# Minibinder design against a response regulatory domain-containing protein

Target sequence: MKVLIVQHDQTLARLWGRHLKSRGAEVRVASGQEAATRVMLEEQIDVIVLDLMLAEGSALAVADFASYRQPHCRVVFVTDTAVFSDGSIFRHCGNACAYLPSATAPADLVAMVEHYGAHCAP

Starting binder, 93 residues: HLNKEQHIIMKKIINLKKMPDFYNRNLQFRHLAFELIMKMVKEFEKDPKYRDIVKKYAHQMLDVLEEFMKTGDVEKAIDKIQDLFEEFEKEVQ

Backbone model:
């Protein structure tokens, strides 16, 4: 299973990456829209762990790019804001499968990623 | 006060009206508007004075995006986003 973490907080990206790798995942990290799209142009990604707040660009642009170029790729959104807790973000992204707080325990994030990654293959 | 980054994004949104064709205008609008909303939320959500205000305007701007996805009328959507941004700016000054 190949996971792309799109996260501006390098400490969180390394923490999640370590837990995912310990479960046997291949992990790629990008901090913004441009880096994330470069990874997806070169590699097939099963799950994107995608922060709503990027170092540059738009999280929606990353999700849209994945939907277009890698239609089996699933998106797990992560954020530290409660503003969108009513699920309003999902109206804008058909490939989104989960929405998690940034404070989610790494084991729970890994379990969600493994769950949705197992359902990516036809 | 709003930071410079939010005003830069709003200028980019307004400038989409000046593009000679609508090639990529709709896609750029969707992504720029979403970026603006996220930056507004990030700046103001932790301030109890403005948290409810930013939530209100963020949700209204998301509603504009949803309507735009149904109608495709990017110029009307830009005008609505601009109006909401200016109203929000007045409320947080």
């Amino acid at each position: 299973m190949k996971v792309l973490i799109v996260q501006h907080d390098q400490t969180l990206a390394r923490l999640w990456g370590r837990h995912l790798k310990s479960r046997g995942a291949e992990v790629r990290v990008a901090s913004g829209q441009e880096a994330a799209t470069r990874v997806m142009l070169e590699e097939q990604i099963d799950v994107i762990v995608l922060d709503l707040m990027l170092a540059e660009g738009s999280a929606l642009a990353v999700a849209d790019f994945a939907s277009y170029r890698q239609p089996h790729c699933r998106v797990v959104f992560v954020t530290d804001t409660a503003v969108f807790s009513d699920g309003s973000i999902f109206r804008h992204c058909g490939n989104a499968c989960a929405y998690l707080p940034s404070a989610t325990a790494p084991a729970d994030l890994v379990a969600m990623v493994e769950h949705y990654g197992a359902h990516c293959a036809p | 006060h709003l930071n410079k980054e939010q005003h830069i994004i709003m200028k980019k949104i307004i400038n989409l009206k000046k593009m000679p064709d609508f090639y990529n205008r709709n896609l750029q609008f969707r992504h720029l508007a979403f970026e603006l909303i996220m930056k507004m939320v990030k700046e103001f959500e932790k301030d109890p004075k403005y948290r409810d205000i930013v939530k209100k305007y963020a949700h209204q701007m998301l509603d504009v995006l949803e309507e735009f996805m149904k109608t495709g009328d990017v110029e009307k959507a830009i005008d609505k986003i601009q109006d909401l941004f200016e109203e929000f700016e007045k409320e947080v000054q």

The site on the target has a hydrophobic patch of Leu52, Met53, Leu60, Val83, Phe84 and Ile89, bordered by the polar Ser58, Asp64, Asp80, Thr81, Arg91 and His92. The binder meets it with helices 2 and 3 and the loop between them. All structures and outcomes here are computed predictions, untested by experiment.

Each round makes replacements in the template, the best binder so far, and is compared with it.

## The polar borders

In round 1, adding glutamine in place of Glu45 and methionine in place of Leu62 is predicted to tighten binding. The binder's Glu45 sits in the loop, near the like-charged Asp80 of the target. Glutamine keeps the hydrogen bond to the target's Thr81 and probably relieves that repulsion. Methionine, like leucine, rests on the target's Phe84 and His92. This pair enters the template.

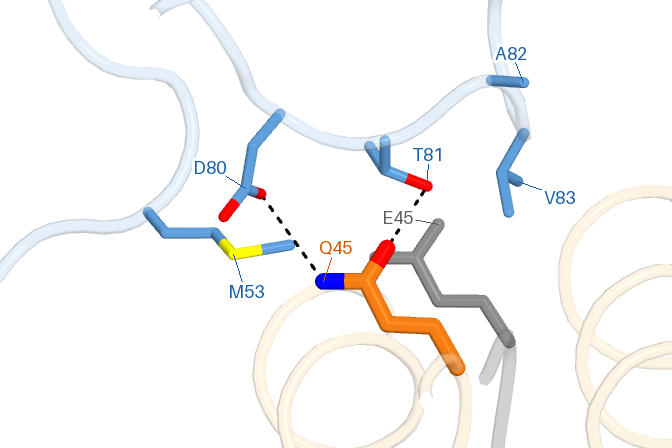
Glutamine in place of Glu45 near the target's Asp80 and Thr81, with the old side chain gray, the new one orange and target residues blue. In every panel, a dashed line is a polar contact in that particular model; the text counts only contacts that most of the models share.

Round 2, with tyrosine in place of His31 and histidine in place of Glu35, is classed as reducing predicted affinity. In the template's helix 2, His31 hydrogen-bonds to the target's Ser58 and Asp64, and Glu35 to the backbone of its Gly57. The variant has no reliable pose, perhaps because those bonds are disturbed. The template stands.

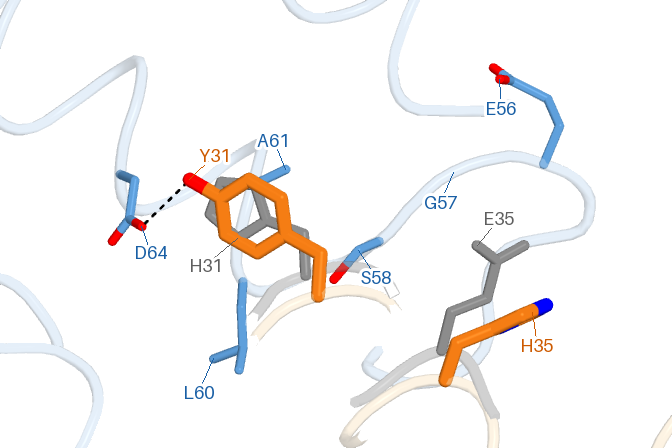
Tyrosine in place of His31 and histidine in place of Glu35, with the target's Gly57, Ser58 and Asp64.

## The hydrophobic patch and its neighbors

With isoleucine in place of Val41 and glutamine in place of Met69 in round 3, the modelled association improves. Isoleucine keeps valine's contacts with the target's Met53, Thr81 and Val83, and its extra carbon reaches Phe84. Glutamine turns a packing contact with the target's His92 into a hydrogen bond. Either could explain the gain, and both are kept.

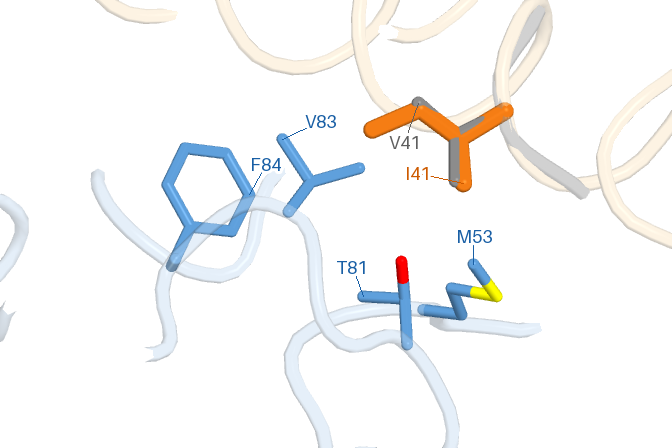
Isoleucine in place of Val41, beside the target's Met53, Thr81, Val83 and Phe84.

In round 4, adding isoleucine in place of Leu27, phenylalanine in place of both Met38 and Met62, and leucine in place of Lys55 is expected to weaken binding greatly. No dependable pose emerges. Both of the template's methionines lie against the target's Phe84, and Met38 also meets its Leu52 and Met53. Rigid rings may not fit where these flexible chains do, though the other replacements could contribute. All are dropped.

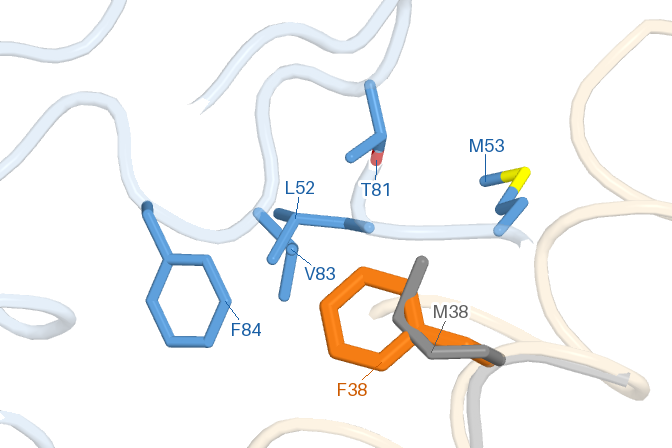
Phenylalanine in place of Met38, among the target's Leu52, Met53 and Phe84.

Round 5, with serine in place of Arg30 and isoleucine in place of Lys39, rates as strongly affinity-reducing in the prediction. Arginine forms a salt bridge with the target's Asp64, bonds to the backbone of its His92 and lies along its Leu60. The short serine only grazes Leu60. Position 39 has little contact either way, so losing arginine is the likelier cause. The template is unchanged.

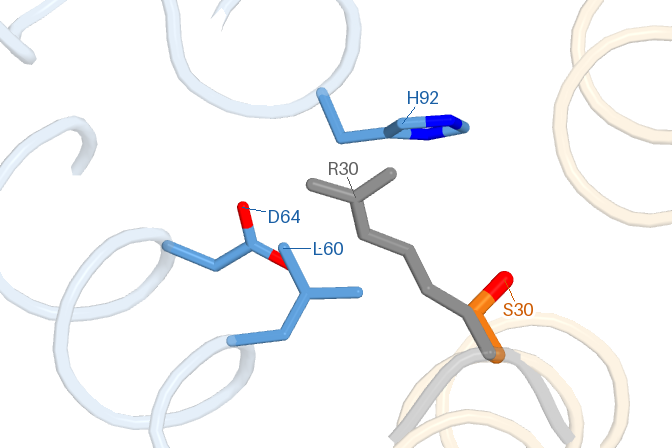
Serine in place of Arg30, with the target's Leu60, Asp64 and His92.

With methionine in place of both Phe34 and Ile37 and threonine in place of Leu65 in round 6, the computed association deteriorates. The binder's Phe34 spans the target's Leu60, Phe84 and Ile89, whereas methionine holds only Leu60. Closer contact between the new Met37 and Phe84 apparently does not compensate, and position 65 stays marginal. None is kept.

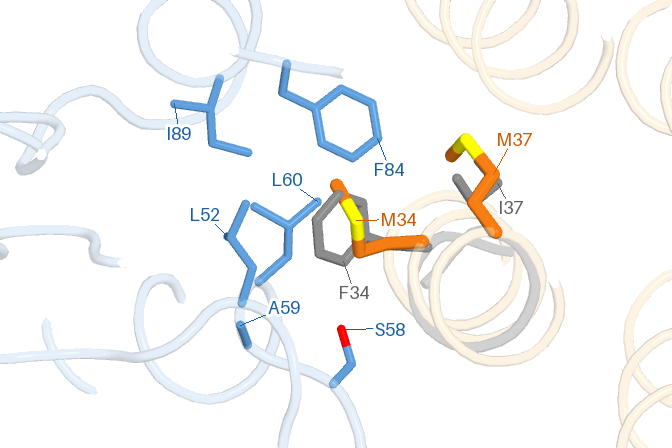
Methionine in place of Phe34 and Ile37, near the target's Leu60, Phe84 and Ile89.

In round 7, adding tryptophan in place of Phe34, isoleucine in place of Ala58 and phenylalanine in place of Gln69 is predicted to make binding much weaker. The complex cannot be modelled with confidence. Tryptophan may be too large for the space phenylalanine fills, and a phenyl ring at 69 cannot reproduce glutamine's hydrogen bond to the target's His92. The template stays.

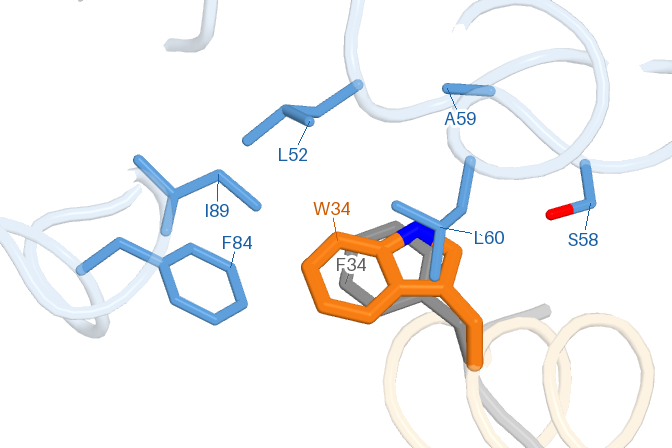
Tryptophan in place of Phe34, with the target's Leu52, Leu60, Phe84 and Ile89.

Round 8, with methionine in place of Arg30, tryptophan in place of Phe34 and arginine in place of Gln45, is classed as sharply reducing predicted affinity. Again the pose is uncertain. Methionine has no charge to pair with the target's Asp64, and the template's Gln45 already hydrogen-bonds to the target's Asp80 and Thr81. Tryptophan is shared with round 7, which makes it suspect without isolating it. The variant is discarded.

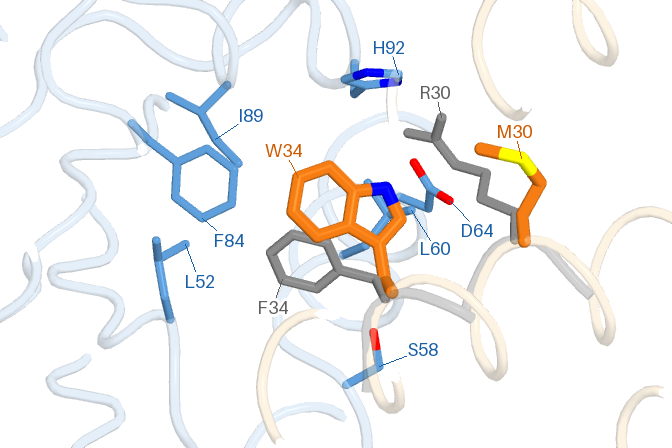
Tryptophan in place of Phe34 and methionine in place of Arg30, with the target's Leu60, Asp64 and Phe84.

## Helix 3 and the edges of the site

With histidine in place of Lys55, aspartate in place of Glu66 and asparagine in place of Asp83 in round 9, the predicted association improves. The shorter aspartate keeps the salt bridge to the target's Arg91 and adds a hydrogen bond to its His92, while the binder's Gln69 gains one to the Arg91 backbone. This richer network plausibly helps. Histidine, like lysine, leans on the target's Val83, and the binder's position 83 makes no lasting contact. All three join the template.

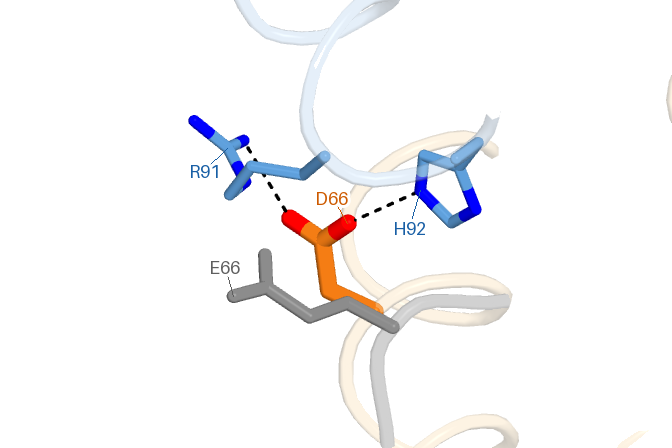
Aspartate in place of Glu66, beside the target's Arg91 and His92.

In round 10, adding aspartate in place of Lys42, leucine in place of Ile53 and histidine in place of Phe68 is expected to tighten binding. The contacts do not explain why. Position 42 touches the target's Met53 before and after, the other two stay off the interface, and the binder's Gln69 loses its bond to the target's His92. The set is carried forward.

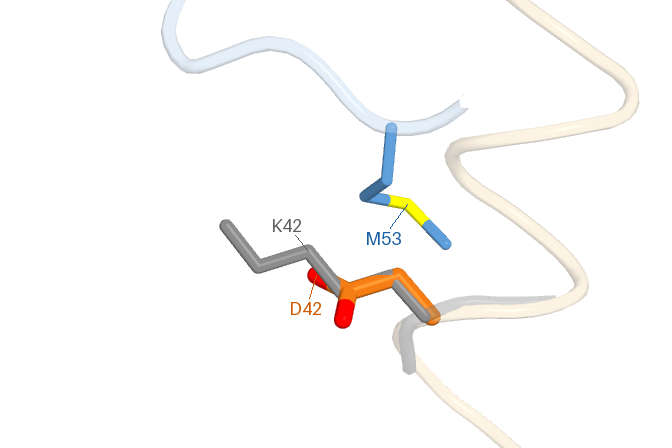
Aspartate in place of Lys42, next to the target's Met53.

## Helix 2 and the adjoining face of helix 3

Round 11, with histidine in place of Phe34, glutamate in place of Ile41, glutamine in place of Asp42 and isoleucine in place of Met62, rates as strongly reducing modelled affinity. Histidine gains a hydrogen bond to the target's Ser58 but lets go of its Leu52 and Ile89, and the binder's His31 loses its own bond to Ser58. Glutamate makes more contacts than isoleucine, yet brings charge against the target's nonpolar Met53 and Val83. Positions 42 and 62 keep their partners. Polar groups on this oily surface probably cost more than their bonds repay, and the template stands.

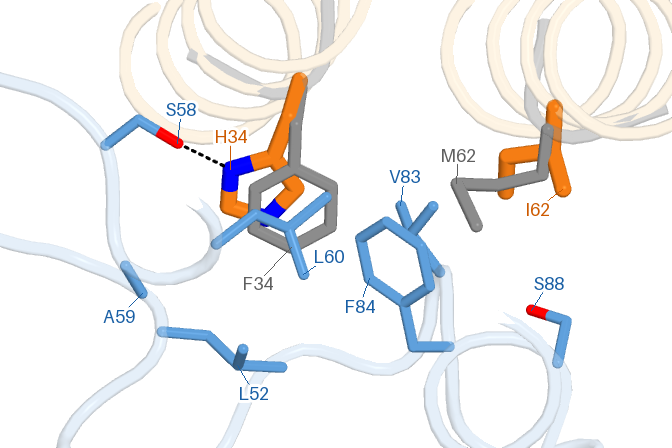
Histidine in place of Phe34 and isoleucine in place of Met62, with the target's Ser58, Leu60 and Phe84.

With glutamine in place of Arg30, proline in place of Phe34 and tyrosine in place of His59 in round 12, the computed association deteriorates greatly. No trustworthy pose is found. Glutamine cannot form the salt bridge to the target's Asp64, and proline removes the aromatic ring while probably distorting helix 2. None is retained.

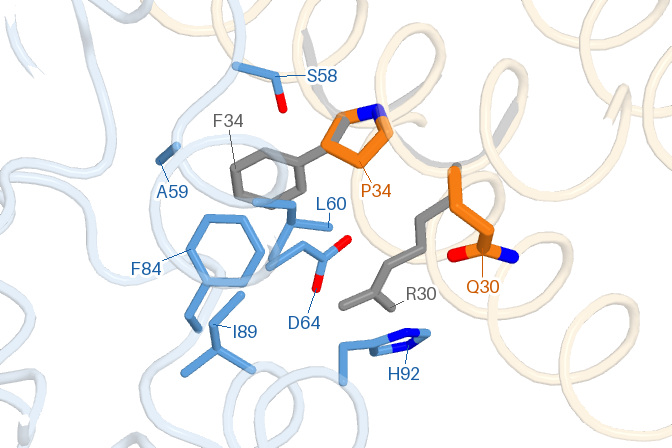
Proline in place of Phe34 and glutamine in place of Arg30, laid onto the template's pose near the target's Leu60, Asp64 and Phe84.

In round 13, adding serine in place of both His1 and Gln6, lysine in place of His59 and leucine in place of Glu86 is predicted to make binding tighter. Only position 59 steadily touches the target, and lysine keeps the packing on its Val83 while giving up a bond to that residue's backbone. The contacts leave the gain unexplained. All four enter the template.

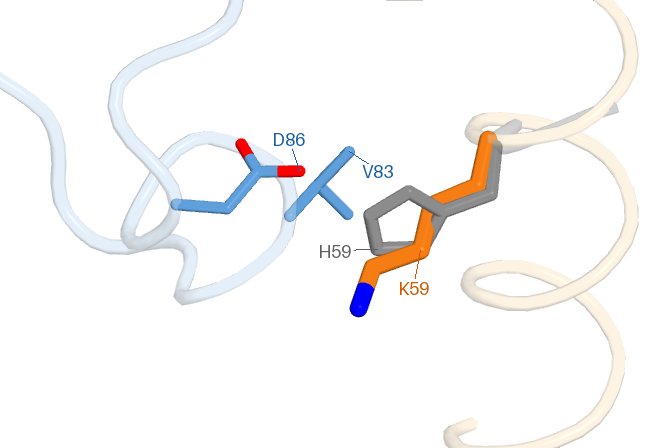
Lysine in place of His59, with the target's Val83 and Asp86.

Round 14, with histidine in place of Arg30, lysine in place of Glu35 and phenylalanine in place of Leu65, is classed as greatly reducing predicted affinity. The binder has no settled pose. Histidine is shorter than arginine and mostly neutral, so it probably cannot link the target's Asp64 and His92. Lysine reverses the charge beside the target's Gly57. The template is unchanged.

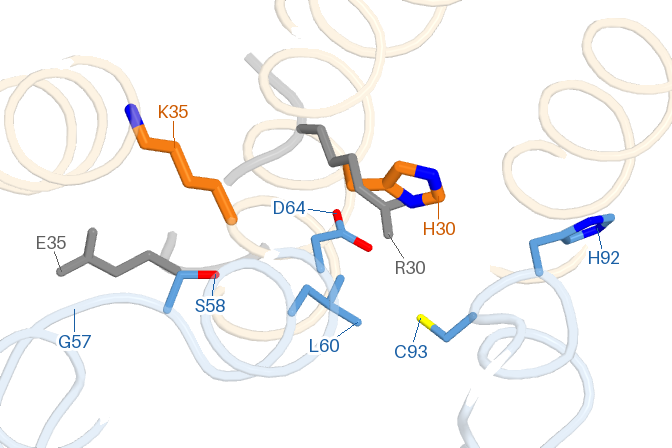
Histidine in place of Arg30 and lysine in place of Glu35, with the target's Gly57, Asp64 and His92.

With isoleucine in place of His31 and proline in place of Ala58 in round 15, the modelled association becomes much poorer. Of histidine's target partners, Ser58, Leu60, Ala61 and Asp64, isoleucine retains only Ala61. The binder's Glu35 and Gln45 also each lose a hydrogen bond. Proline only brushes the target's Val83 and may strain helix 3. Both are dropped.

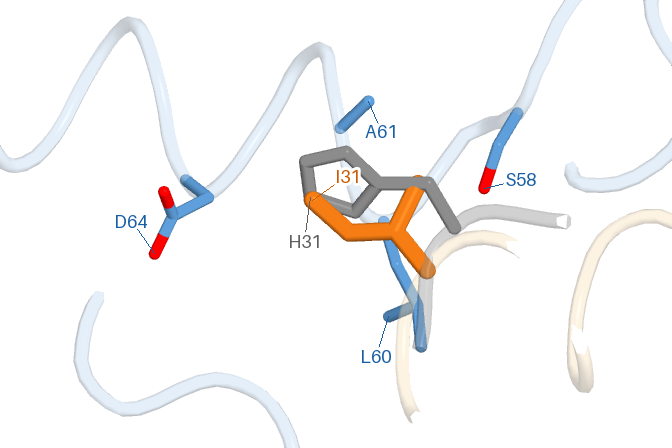
Isoleucine in place of His31, with the target's Ser58, Leu60, Ala61 and Asp64.

In round 16, adding serine in place of Arg30 and leucine in place of Phe34 is expected to weaken binding greatly. No credible pose results. Serine forfeits the salt bridge to the target's Asp64, and leucine, though hydrophobic, may be too small to cover what the ring does. The template stays.

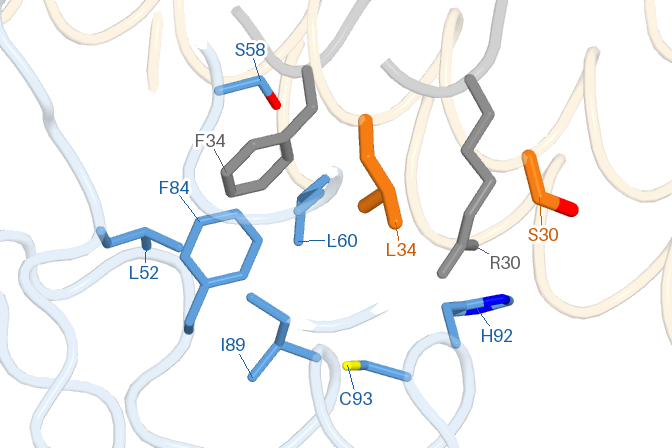
Leucine in place of Phe34 and serine in place of Arg30, with the target's Leu60, Phe84, Ile89 and His92.

## The whole interface

The best design comes from round 13 and also carries the replacements of rounds 1, 3, 9 and 10. It is predicted to bind far better than the start, with a confidently modelled interface.

Final sequence: SLNKESHIIMKKIINLKKMPDFYNRNLQFRHLAFELIMKMIDEFQKDPKYRDLVHKYAKQMMDVLDEHQKTGDVEKAIDKIQNLFLEFEKEVQ

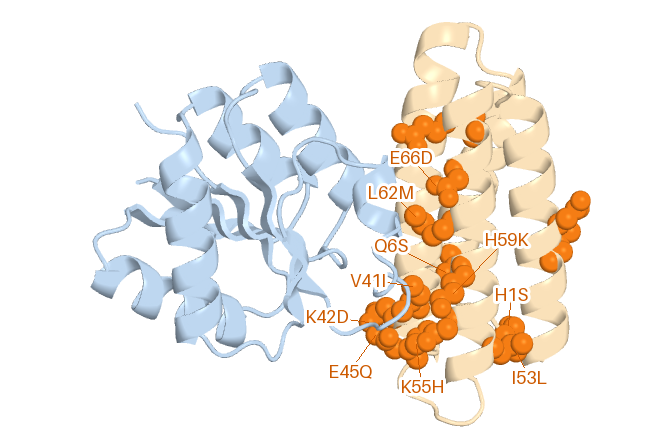
The final complex, with the target pale blue, the binder pale orange and side chains that differ from the start as orange spheres.

The predictions favor a binder anchored by helix 2: Arg30 and His31 bonding to the target's Asp64, Glu35 against its Gly57, and Phe34 and Met38 filling the hydrophobic patch. Every variant altering one of these fares worse, although none changes just one residue. Nearby, they favor the binder's nonpolar Ile41 and Met62 on the target's Val83 and Phe84. At the borders, they favor a neutral Gln45 facing the target's Asp80 and Thr81, and Asp66 and Gln69 facing its Arg91 and His92. They argue against losing arginine at 30, resizing the ring at 34, putting polar or charged groups into the patch, and placing proline in the contact helices.